# A nanobody against a putative quinol monooxygenase

Target, a putative quinol monooxygenase from Bacteroidota: MPIYLTAVIKSKADYRDEVRETLLNLVTESRKEAACLQYDLYQDDTDPNVFVFQEIWESREALEEHNRQPYLRAFVASFDKLQHDPEVYLTQPIAKAA

Starting nanobody, numbered sequentially along the chain: QVKLEESGGGSVQTGGSLRLTCAASGRRSGLLFIGWFRQAPGKEREFVSGIQYDGIVIGYADSVKGRFTISRDNAKNTVDLQMNSLKPEDTAIYYCAARFVRVEPGRIIYDRYWGQGTQVTVSS

Computed backbone of the complex, before any changes:
Amino acid sequence: MPIYLTAVIKSKADYRDEVRETLLNLVTESRKEAACLQYDLYQDDTDPNVFVFQEIWESREALEEHNRQPYLRAFVASFDKLQHDPEVYLTQPIAKAA
Amino acid sequence: QVKLEESGGGSVQTGGSLRLTCAASGRRSGLLFIGWFRQAPGKEREFVSGIQYDGIVIGYADSVKGRFTISRDNAKNTVDLQMNSLKPEDTAIYYCAARFVRVEPGRIIYDRYWGQGTQVTVSS
């Protein structure tokens, strides 16, 4: 069963460019995972320190494997450059298919 | 239910060395890494280095690269930080920390546990 994931990431202002590059590397690496169905990164159009991921994974097991990847662990090590830890929501579609 | 106990802090002259040890115990499910952070007076706590279960180093702060080495001793269940060529700007409280991930209904949570800290003072 696919897992839908939204993550909100708020950098500290002094680290915004470094955080952005880290997040772009996550896009590159995560999209190489066969079980990654979607991995898109957005920046808030008003607050440039705010970034949003929209992700879809084939299964919970796929997401767990993603969380073990070296590039994901390196990102977690950089959370001190954020205003707080990312807010990560696991969701499901509630609008029914037409 | 993770316990982290630091040891090895103290005072040393510029150019000296110290070895910090973090003894870890408790839950291991979801462990991402164990590592070291430091906080100088009046400054924010900053990442120094981290190492994962299998011994892979996940990074070093730029300010310590080439001088500090993190290592893991599986037999003792400890994580060590070897600090060489110490400078006055390395003076700080050093904290062992562990980062975990858990998947909850509707959320992913990143837990963090801290040790009590150990003082490192480098005199000029």

All structures and binding outcomes here come from computed models of the complex, not from measurements.

## The CDR3 loop against the target's helices and strands

Step 1 tried Y110G, removing a CDR3 ring that lay against the target's V76 and F79. The variant was a far poorer predicted binder, and the starting design remained the template. No reliable binding pose emerged, probably because glycine left that hydrophobic patch uncovered.

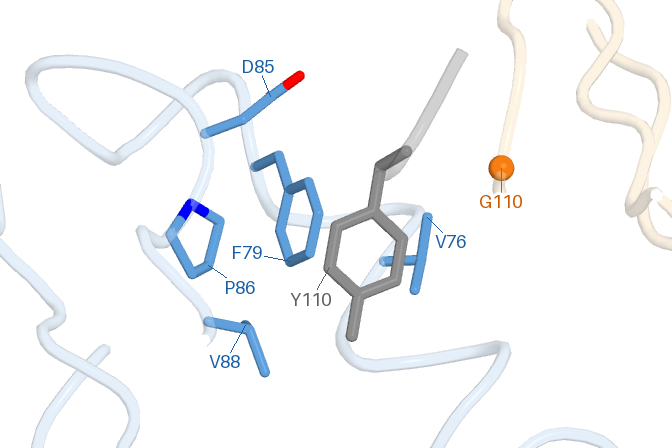
Y110G overlaid on the template's pose near V76 and F79, with the old side chain gray, the replacement orange and target residues blue. Only one of the repeated predictions is pictured each time, with dashes for its possible hydrogen bonds; the discussion ignores those that don't recur across predictions.

Step 2 combined Q52R + I56T + R99A + I108V. In CDR2, Q52 had packed against and hydrogen-bonded to the target's R73, while I56 had no stable contact. In CDR3, R99 had touched the target's V76 and formed a salt bridge with D85, and I108 had sat against L63, V88 and L90. This far poorer predicted binder was dropped. It had no dependable pose; crowding positive charges and losing a salt bridge were plausible causes, but the step could not separate them.

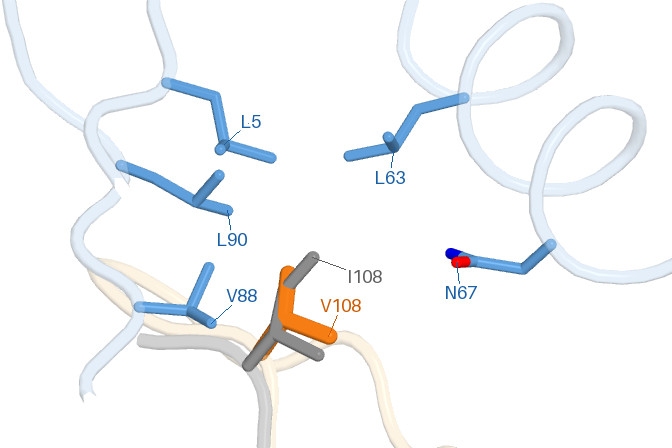
I108V beside the target's L63, V88 and L90.

Step 3 made I108M alone. Besides its hydrophobic packing, I108 had formed a backbone-to-backbone hydrogen bond with the target's V88. The result was a far better predicted binder and became the template. Methionine kept that bond and the contacts with L63 and V88, but no longer touched L90. These contacts did not explain so large a gain.

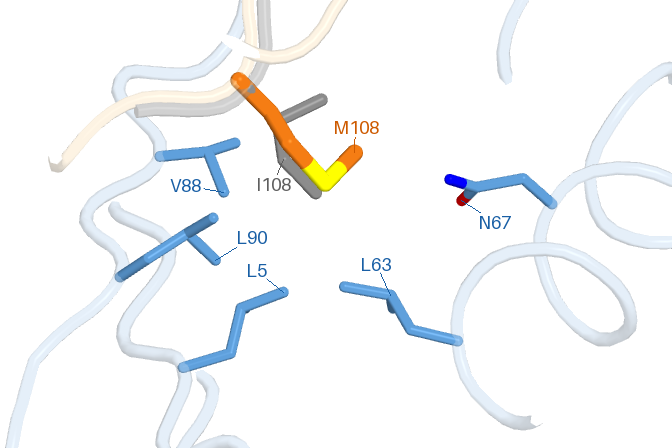
I108M among the target's L5, L63, V88 and L90.

Step 4 introduced Y110V, putting a small hydrophobic group where the ring met the target's V76 and F79. It gave a far poorer predicted binder and was discarded. The nanobody could not be placed with confidence, suggesting that hydrophobicity without the ring's reach and breadth was insufficient.

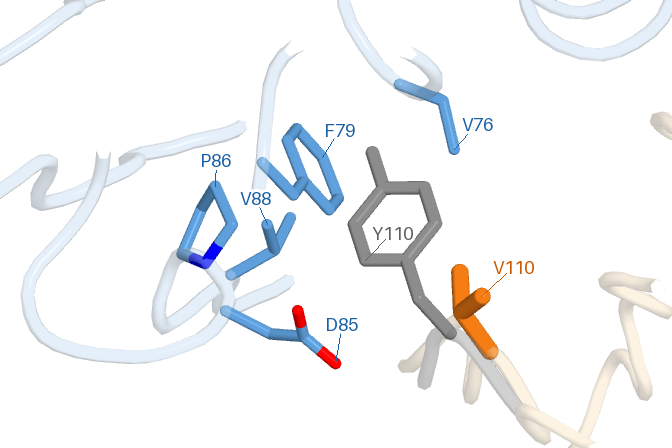
Y110V overlaid on the template's pose near the target's V76 and F79.

Step 5 replaced the same ring over V76 and F79 with a long, charged side chain, Y110R. This was also a far poorer predicted binder, so tyrosine stayed. Again there was no trustworthy pose. Arginine has the reach, but its charged tip probably made a bad partner for a nonpolar surface.

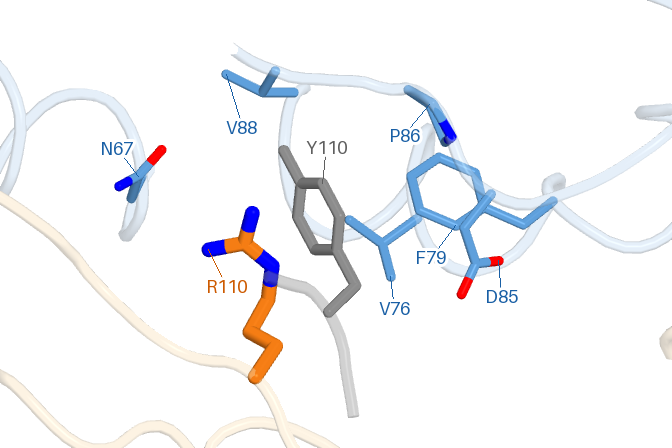
Y110R overlaid on the template's pose near the target's V76, F79 and D85.

Step 6 tested V103I at a CDR3 residue that rested on the target's R60. A better predicted binder resulted and took over as the template. Isoleucine retained R60 and also reached L63, while the nanobody's R99 picked up F79 and V101 picked up N67. The extra methyl group likely filled space against the helix and helped seat the loop.

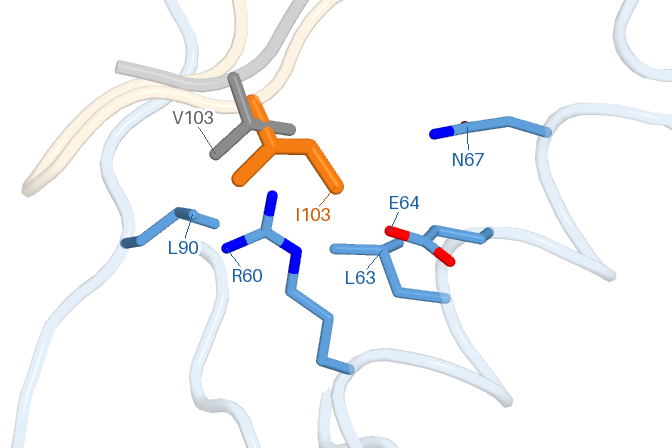
V103I beside the target's R60, L63 and E64.

## CDR3 and the neighbouring loops

Step 7 brought together I58W + V101W + E104F + Y110M. I58, in CDR2, had leaned on the target's R73, V101 had met N67, E104 had only grazed L90, and Y110 had covered V76 and F79. The combination was a far poorer predicted binder and was set aside. No convincing pose was found, perhaps because of the added bulk, the missing ring at 110, or both.

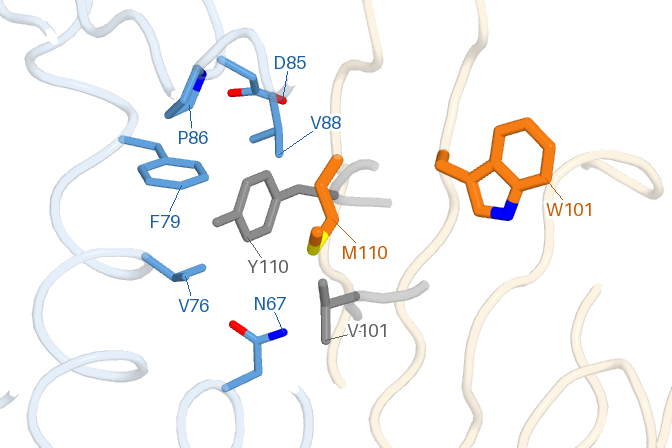
Y110M and V101W near the target's N67, V76 and F79.

Step 8 made M108V. In the current template, methionine touched the target's L63, N67 and V88 and kept the backbone bond to V88. The variant was about as good a predicted binder, so M108 stayed. Valine preserved the bond and packed against V88 and L90, giving up L63 and N67. Elsewhere, framework F37 met the target's D80, and I103 gained a backbone hydrogen bond to R60. These changes may have balanced out; with I103 present, a long side chain at 108 was evidently unnecessary.

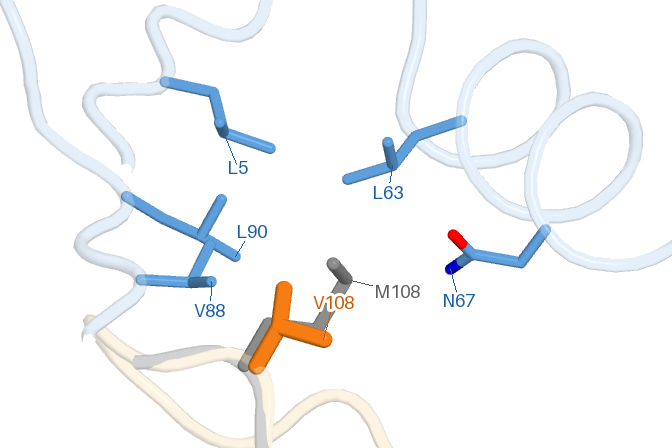
M108V among the target's L63, N67, V88 and L90.

Step 9 applied Q52L + I58S + V101S + R107S. Q52 and I58 had both lain against the target's R73, and V101 against N67. R107, in CDR3, had packed on Y89 and hydrogen-bonded to the backbone of V88. Out came a far poorer predicted binder, leaving the template unchanged. Its pose was uncertain. The small serines may have stripped away too much packing, though no single replacement could be blamed.

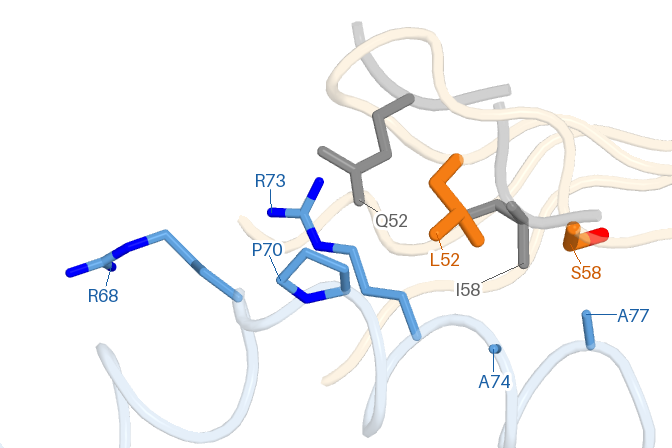
Q52L and I58S near the target's R73, A74 and A77.

Step 10 tried F33G + V101A + R107N + M108G. F33, in CDR1, had covered the target's V76 and A77, V101 had touched N67, and R107 and M108 had lined the strand at V88 and Y89. The variant, a far poorer predicted binder, was not kept. It lacked a reliable pose. Every replacement shrank a contacting side chain, and the glycines may also have loosened the loops.

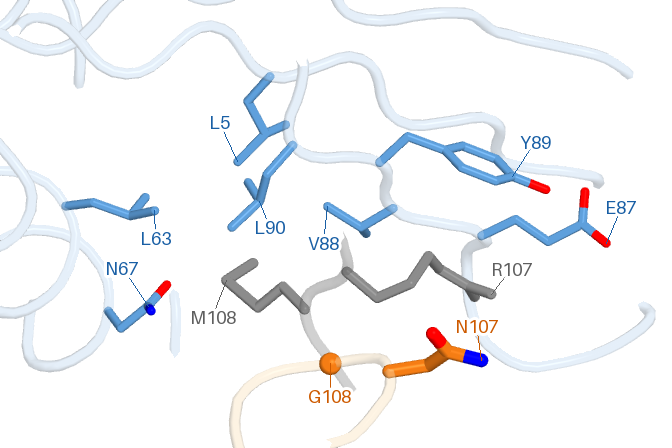
M108G and R107N overlaid on the template's pose near the target's L63, V88 and Y89.

Step 11 combined I103W + G106E + R107L + Y110W. I103 had packed against the target's R60 and L63, and G106 had bonded backbone to backbone with L90. R107 had engaged V88 and Y89, and Y110 had met V76 and F79. This too was a far poorer predicted binder and was dropped, with no settled pose. The tryptophans may have been too large, or the loop may have needed glycine's freedom to align with the strand.

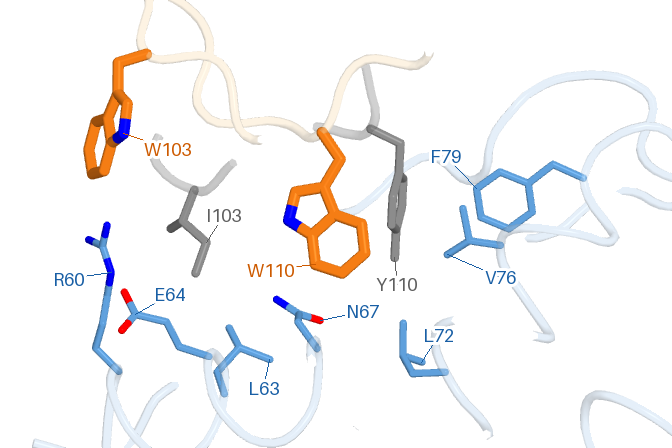
I103W and Y110W overlaid on the template's pose near the target's R60, L63, V76 and F79.

## The helix from R73 to F79

Step 12 isolated Q52R, replacing the neutral amide that packed against and hydrogen-bonded to the target's R73. That alone made a far poorer predicted binder, and glutamine was retained. No dependable pose remained. Arginine beside R73 probably exchanged a hydrogen bond for repulsion, which may also have contributed in step 2.

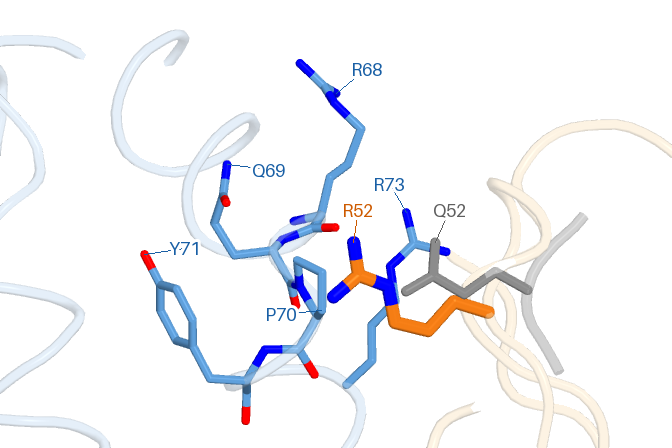
Q52R overlaid on the template's pose near the target's R68 and R73.

Step 13 tested L32Y in CDR1, where leucine touched the target's R73 and V76 and made a backbone hydrogen bond to R73. The variant was a far poorer predicted binder and was rejected. Tyrosine kept that bond, packed against N67, L72 and V76, and hydrogen-bonded to N67, including its backbone. The nanobody's R112 also gained a salt bridge with D80. However, V101 lost N67, and I103 and M108 both lost L63. The larger ring seemed to win its contacts by displacing CDR3.

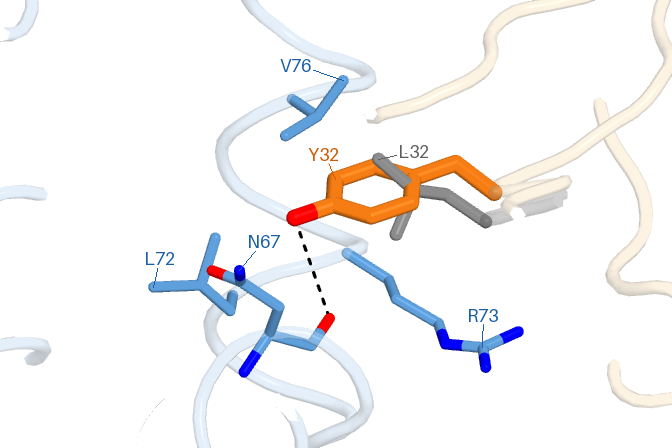
L32Y among the target's N67, L72, R73 and V76.

Step 14 made Y53E + I56T + M108V + Y110F. Y53 and I56, both in CDR2, had no lasting target contacts. M108 had touched the target's L63, N67 and V88, and Y110 had covered V76 and F79. The combination was a better predicted binder, and the whole set entered the template. E53 and T56 still made no stable contact, V108 behaved as in step 8, and F110 kept the ring's packing. Since M108V alone had changed little, the gain may have involved losing the hydroxyl at 110 or indirect effects from CDR2, but neither was isolated.

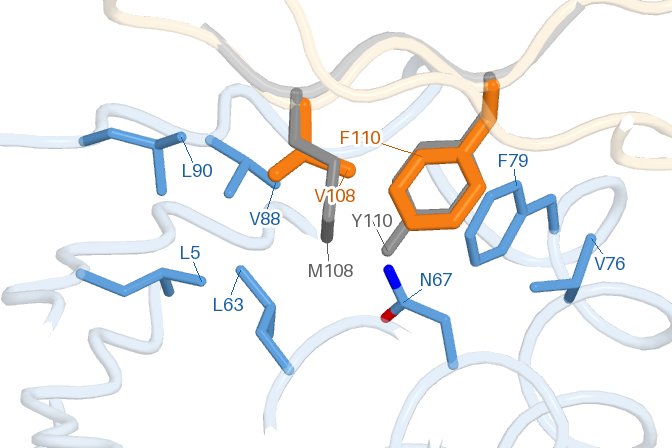
M108V and Y110F near the target's V76, F79, V88 and L90.

Step 15 tried Q52R + R99A + E104D + F110Y. Q52 had hydrogen-bonded to the target's R73, R99 and F110 had shared V76 and F79, R99 had paired with D85, and E104 had brushed L90. A poorer predicted binder resulted, so the template stood. R52 packed against R73, bringing like charges together, while A99 lost the salt bridge and scarcely reached V76. D104 still only brushed L90. Y110 kept its packing and added a hydrogen bond to N67, framework R45 formed a salt bridge with D80, and I103 met E64. The changes at 52 and 99 plausibly outweighed these additions.

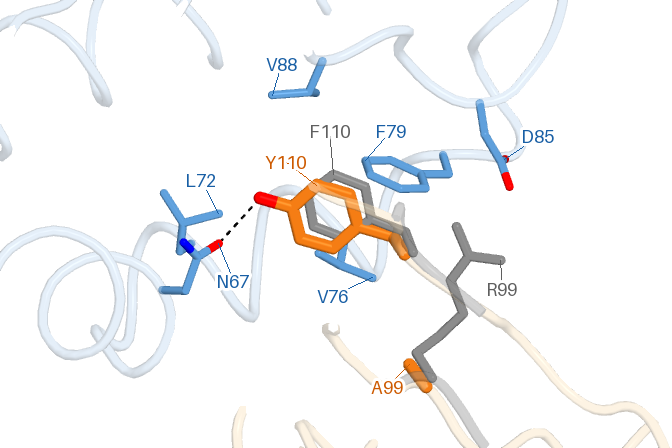
F110Y and R99A near the target's N67, V76, F79 and D85.

Step 16 exchanged one isomer for another with L32I, at the leucine lying against the target's R73 and V76. It proved a poorer predicted binder, and leucine stayed. Isoleucine kept the same packing and backbone bond, but Q52 lost its hydrogen bond to R73. Branching closer to the backbone may have nudged R73; as with tyrosine, a change here appeared to disturb neighbouring contacts.

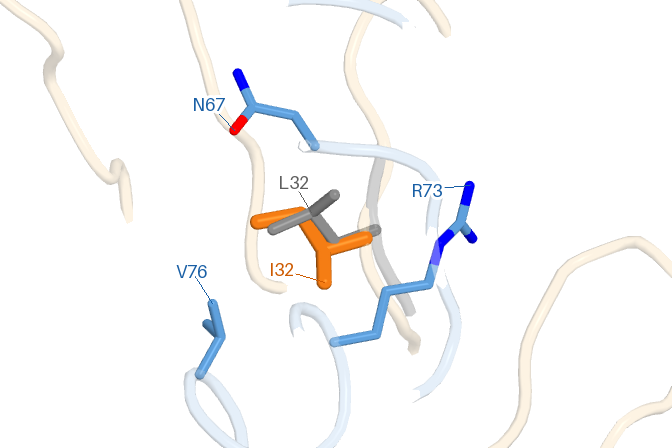
L32I beside the target's N67, R73 and V76.

## The assembled interface

The best design was the template from step 14, carrying Y53E + I56T + V103I + I108V + Y110F relative to the start. It was a far better predicted binder than the starting nanobody, with a confidently modelled interface.

Its sequence: QVKLEESGGGSVQTGGSLRLTCAASGRRSGLLFIGWFRQAPGKEREFVSGIQEDGTVIGYADSVKGRFTISRDNAKNTVDLQMNSLKPEDTAIYYCAARFVRIEPGRVIFDRYWGQGTQVTVSS

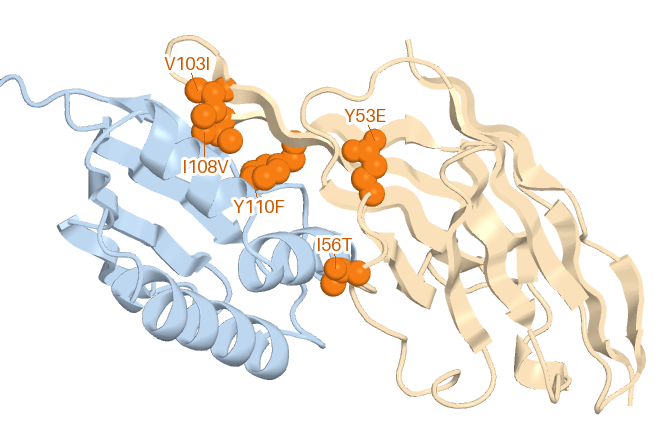
The whole final complex, with the target pale blue, the nanobody pale orange and side chains that differ from the start as orange spheres.

The predictions favored a six-membered aromatic ring at nanobody position 110, covering the target's V76 and F79. They favored isoleucine at 103 against R60 and L63, and methionine or valine at 108, whose backbone paired with V88. Around the target's R73, they preferred leucine at 32 and neutral, hydrogen-bonding glutamine at 52.

Other contacts persisted, though their importance was never tested singly: the nanobody's F33 and F47 on A77, I58 on R73, V101 on N67, R107 on Y89, the G106 backbone bond with L90, and salt bridges from R99 to D85 and E44 to K12.

The predictions argued against glycine, valine or arginine at 110, a positive charge at 52, and extra bulk or altered branching at 32. New hydrogen bonds and salt bridges were no guarantee of improvement when existing contacts were lost in exchange.